The target was murein DD-endopeptidase MepS/murein LD-carboxypeptidase.

Target sequence: MRKLFLLSFFALLFISCGSTKNTGKVPEAIIGKNEPRTKTVRKLSPHKNDKISAQETEKDLEATIKEESPRAIKREIIDYAKTFQGTRYKFGGTTDAGMDCSGLVYTAFQKENITLPRISRDMATKGILISFKDIEEGDLVFFKTSRKNTITHVGLVVESKRGEVKFIHSTTHAGVIISSLDEDYWKKAFVEVRRVI

Starting nanobody, numbered sequentially along the chain: EVQLLESGGGEVQPGGSLRLSCAASGFTISSYRTSWYRQAPGKQREWVSVISPAGITYYAESVKGRFTISRDNAKNTLYLQMSSLRAEDTAVYYCARLPPSPYDPGGTSWGQGTLVTVKP

Every structure and binding change I describe was predicted by computation, not observed in an experiment.

We began with R33N, in the nanobody's CDR1. The arginine formed a salt bridge with target D96, hydrogen-bonded to T83 and lay against F84. The mutation was strongly disfavored by the calculation, and no reliable pose emerged. Asparagine, short and neutral, probably could not replace the link to the aspartate.

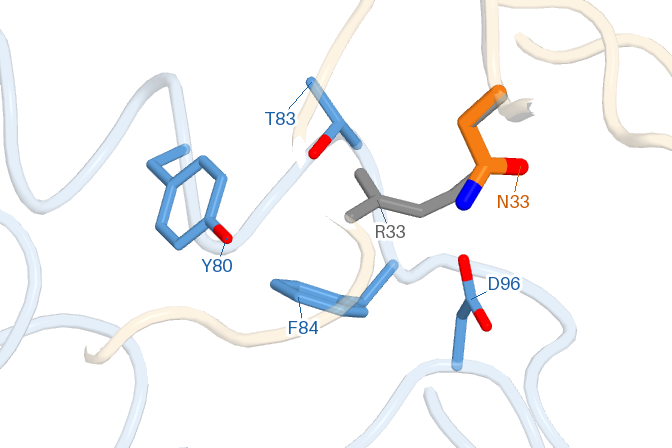
R33N is overlaid on the parent's pose near target T83, F84 and D96, with the old side chain gray, the new one orange and target residues blue. These views use one predicted model apiece and draw its polar contacts as dashes; the description keeps to bonds found in a majority of the models.

Next came P99M/P100Y, in CDR3, where the proline backbones hydrogen-bonded to target Y80 and the D96 backbone, respectively. The pair ranked lower than the parent, our best design so far, and could not be placed with confidence. Losing two prolines may have loosened the loop.

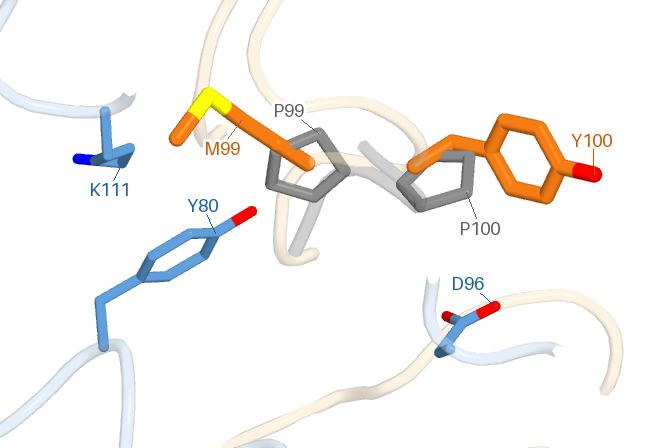
P99M/P100Y is overlaid on the parent's pose near target Y80, D96 and K111.

Y58L/Y103W replaced two tyrosines. The first, in CDR2, rested on target Q85 and G86 and hydrogen-bonded to the G86 backbone; the second, in CDR3, hydrogen-bonded to target Y106. The predicted effect was negative. Both hydroxyls were gone, but the pose was uncertain, and we could blame neither mutation alone.

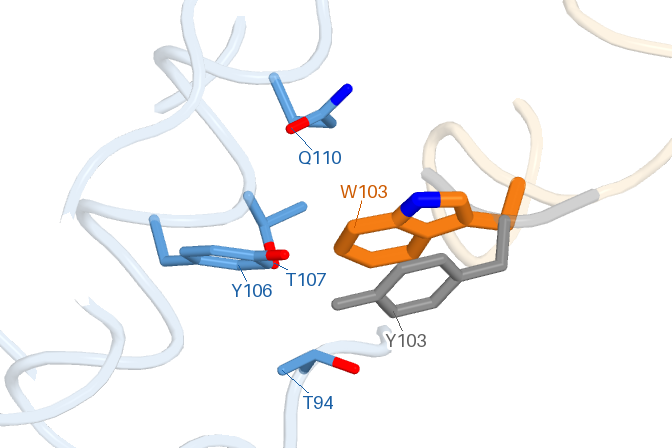
Y103W is shown with target Y106, T107 and Q110.

S52N changed a CDR2 serine that had no stable contact with the target. It was predicted to improve binding greatly, and the variant became the parent. The asparagine only grazed target Q85, too little to explain the gain. But the pose shifted, and binder Q44 and Y103 gained hydrogen bonds to target E76 and Q110, respectively, so the benefit may have been indirect.

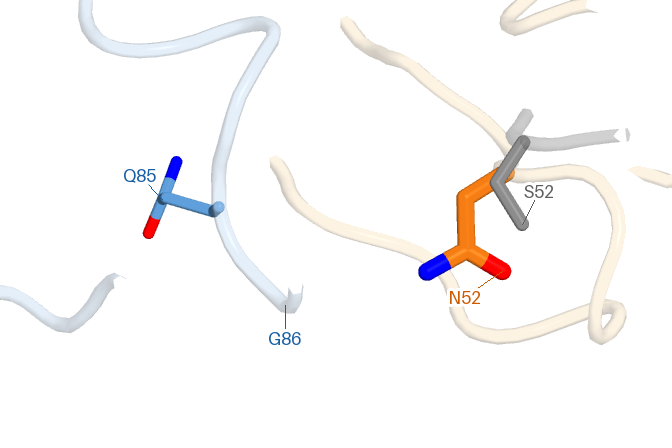
S52N is shown with target Q85 and G86.

Then came P99I/P102A. Binder P99 now only brushed target Y80 and D96, while P102 sat against target T107, Q110 and K111. This step ranked about level, and the parent stayed. Isoleucine reached target K111, and alanine kept Q110 and K111. The new packing perhaps offset polar contacts lost elsewhere, including the salt bridge from binder E46 to target R75.

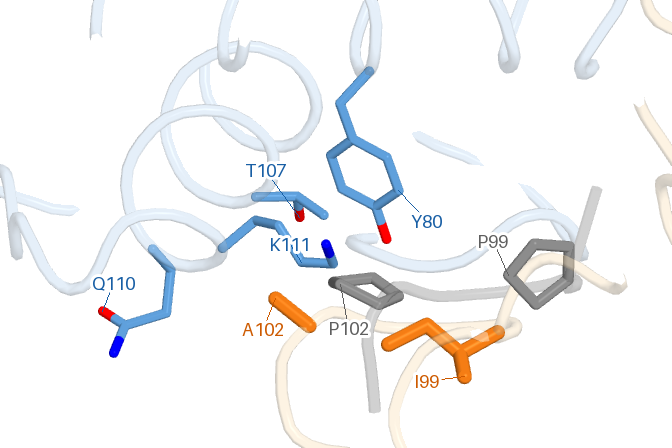
P99I/P102A is shown with target Y80, T107, Q110 and K111.

In Y58F/Y103T, the first tyrosine still held target Q85 and G86, and the second touched and hydrogen-bonded to target Q110. The calculation favored the pair, and it was carried forward. In a shifted pose, both new residues kept the packing without the hydrogen bonds. Those bonds therefore seemed dispensable, though the contacts did not explain the gain.

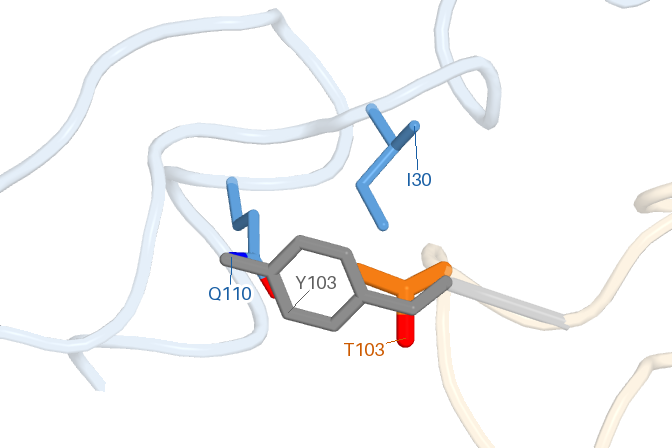
Y103T is shown near target I30 and Q110, with the old binder overlaid on the new pose.

R33K/T103I changed the arginine at target T83, F84 and D96, along with the threonine on target Q110. It ranked far lower. Lysine kept the salt bridge and the hydrogen bonds to T83 but lost F84, and isoleucine found no steady partner. Charge alone may not replace arginine's flat guanidinium group, although either mutation could have contributed.

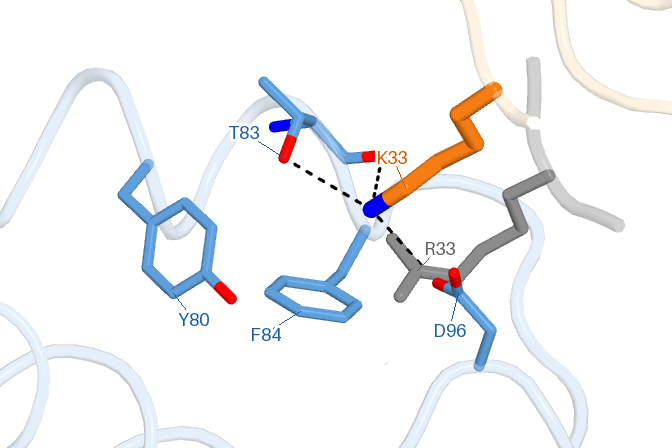
R33K is shown with target T83, F84 and D96.

L98T/S109Y replaced a CDR3 leucine lying on target T83 and a serine with no lasting contact. The step was predicted to be harmful. Threonine touched target Y80 and T83, while tyrosine stayed unengaged. Binder P99 gained a hold on target Y80, but binder W47, P102 and T103 each lost some packing, which may have been the cost.

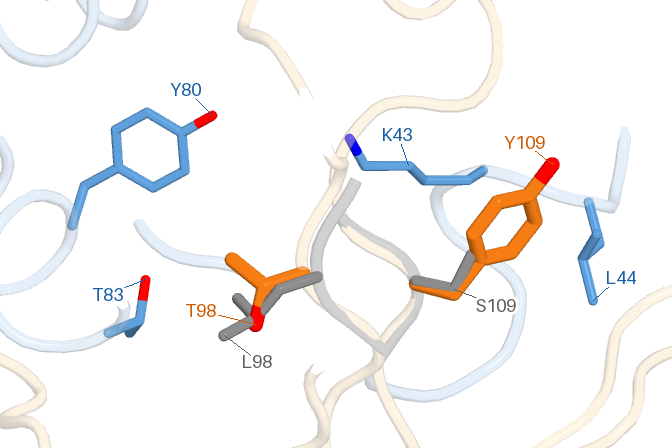
L98T/S109Y is shown near target Y80 and T83, with the old binder overlaid on the new pose.

P102F/S109M changed that same serine and the proline nestled against target Y80, T107, Q110 and K111. It was predicted to be harmless but no help, so the parent remained. Phenylalanine lay on target Y106, T107 and Q110, and methionine had no stable partner. One patch of packing had apparently been traded for another.

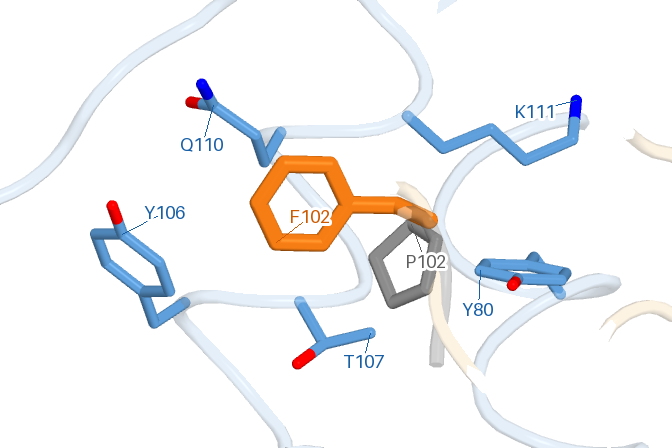
P102F is shown with target Y80, Y106, T107, Q110 and K111.

R33Y/P102G altered that proline again, together with the arginine paired with target D96. The predicted effect was strongly negative, with no trustworthy pose. Tyrosine could not supply a positive charge, and glycine may have cost both packing and loop stiffness.

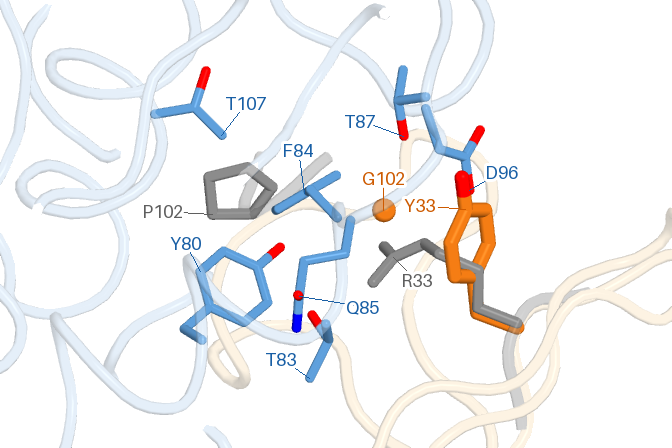
R33Y/P102G is overlaid on the parent's pose near target Y80, T83, F84, D96 and T107.

F58T exchanged the ring on target Q85 and G86 for a small polar side chain. The ranking hardly moved, and phenylalanine was retained. Threonine only skimmed target K82 and Q85, and binder R33 and Q44 lost some contacts. Binder I56, however, settled onto target G86, possibly compensating.

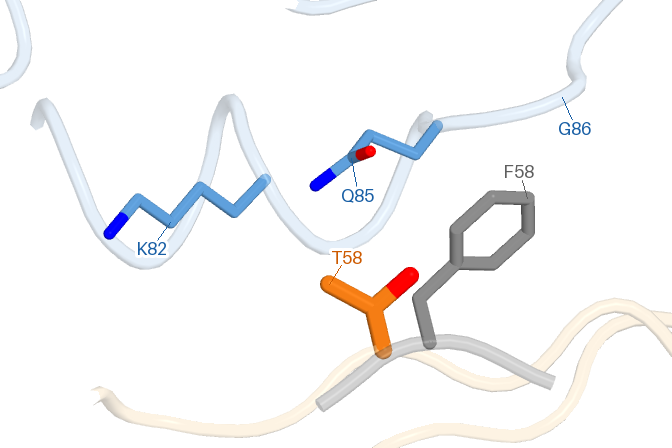
F58T is shown with target K82, Q85 and G86.

In P100T/T108R, the proline shared a backbone hydrogen bond with target D96, and the CDR3 threonine had no steady contact. The pair was predicted to impair binding. The backbone bond survived, and arginine formed a salt bridge with target E76 but also pressed against the positive K111. That repulsion, or packing lost by binder P102 and T103, may have outweighed the new bridge.

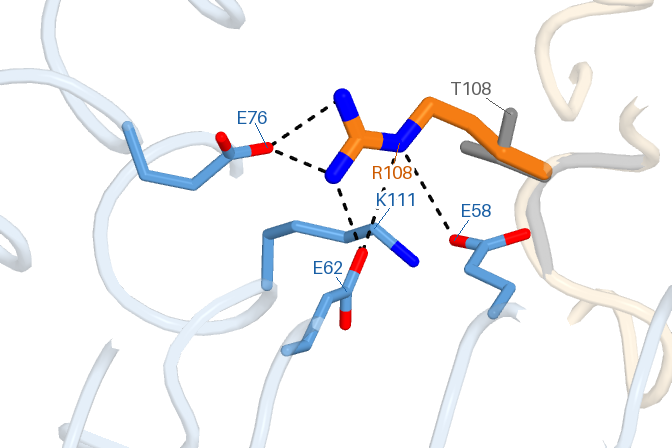
T108R is shown near target E76 and K111, with the old binder overlaid on the new pose.

P99E/T103E put acids in place of a proline that grazed target Y80 and D96 and a threonine that touched target Q110. This variant ranked higher and became the parent. Binder E99 formed a salt bridge with target K111 and both packed against and hydrogen-bonded to Y80. Binder T108 also gained a hydrogen bond to that lysine, while E103 had no stable partner. The contacts pointed to E99 complementing the lysine's charge, but no variant isolated it.

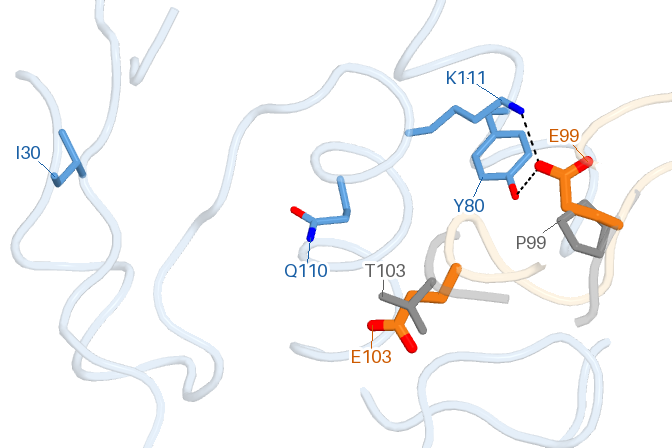
P99E/T103E is shown with target Y80, Q110 and K111.

R33M/F58L replaced the arginine at target T83, F84 and D96 and the ring on target Q85 and G86. The calculation heavily disfavored it and gave no dependable pose. Since position 58 had tolerated threonine, the likelier cause was methionine, which is long but uncharged.

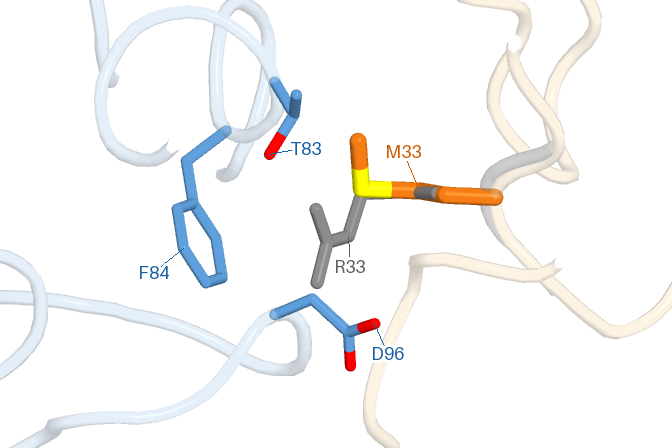
R33M is overlaid on the parent's pose near target T83, F84 and D96.

R33F/T108Q changed the same arginine and the threonine hydrogen-bonded to target K111. It was predicted to be very harmful, and the complex could not be modelled confidently. An aromatic ring presumably left target D96 without a partner, though glutamine's share was unknown.

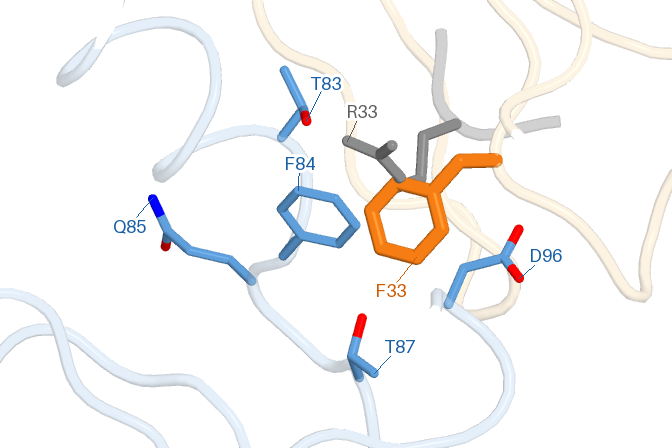
R33F is shown with target T83, F84 and D96.

L98M/E99P changed the leucine on target T83 and the glutamate engaging target Y80 and K111. It ranked lower. Methionine touched target Y80 and T83, and proline still lay against Y80, but the glutamate's polar contacts vanished, as did the bond from binder T108 to target K111. This again suggested a role for E99, although methionine could also have mattered.

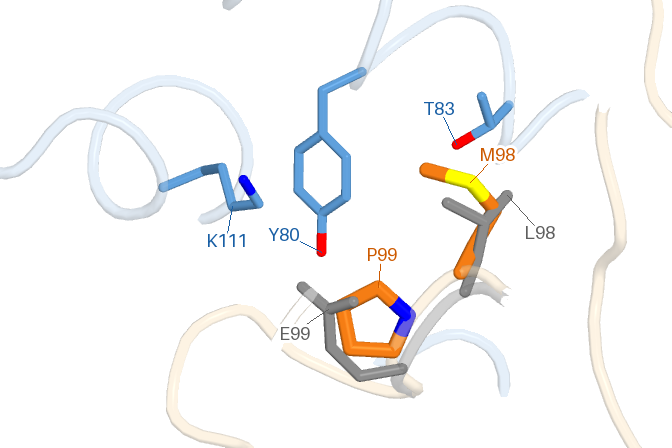
L98M/E99P is shown with target Y80, T83 and K111.

The best design of the series thus carried S52N/Y58F/P99E/Y103E. It ranked far higher than the start, and its interface was predicted with confidence.

Its sequence: EVQLLESGGGEVQPGGSLRLSCAASGFTISSYRTSWYRQAPGKQREWVSVINPAGITFYAESVKGRFTISRDNAKNTLYLQMSSLRAEDTAVYYCARLEPSPEDPGGTSWGQGTLVTVKP

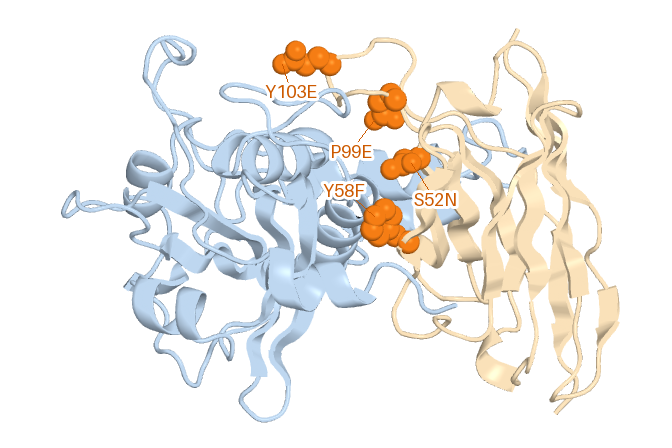
The whole complex is shown with the target pale blue, the binder pale orange and the side chains of S52N/Y58F/P99E/Y103E as orange spheres.

So what did this target want from a binder? Most consistently, the predictions favored arginine at binder position 33, spanning target T83, F84 and D96. Every variant without it ranked far lower, even the one with lysine, though only asparagine was tested alone. They also favored asparagine at 52, perhaps for its effect on the pose, and designs with glutamate at 99 facing target Y80 and K111, supported by threonine at 108.

Around these, binder W47, V50 and L98 supplied nonpolar packing against target T83, and the backbone of binder P100 met that of target D96. The nanobody's framework residues Q44 and E46 added polar contacts along the target helix bearing A72, R75 and E76. Binder positions 58, 102 and 103 looked more forgiving: phenylalanine or threonine served at 58, nonpolar side chains of different sizes fitted at 102, and 103 did not need a ring.

The predictions argued most strongly against replacing binder R33. More tentatively, because those mutations came in pairs, they argued against changing binder L98 or P100, or placing a positive charge beside target K111.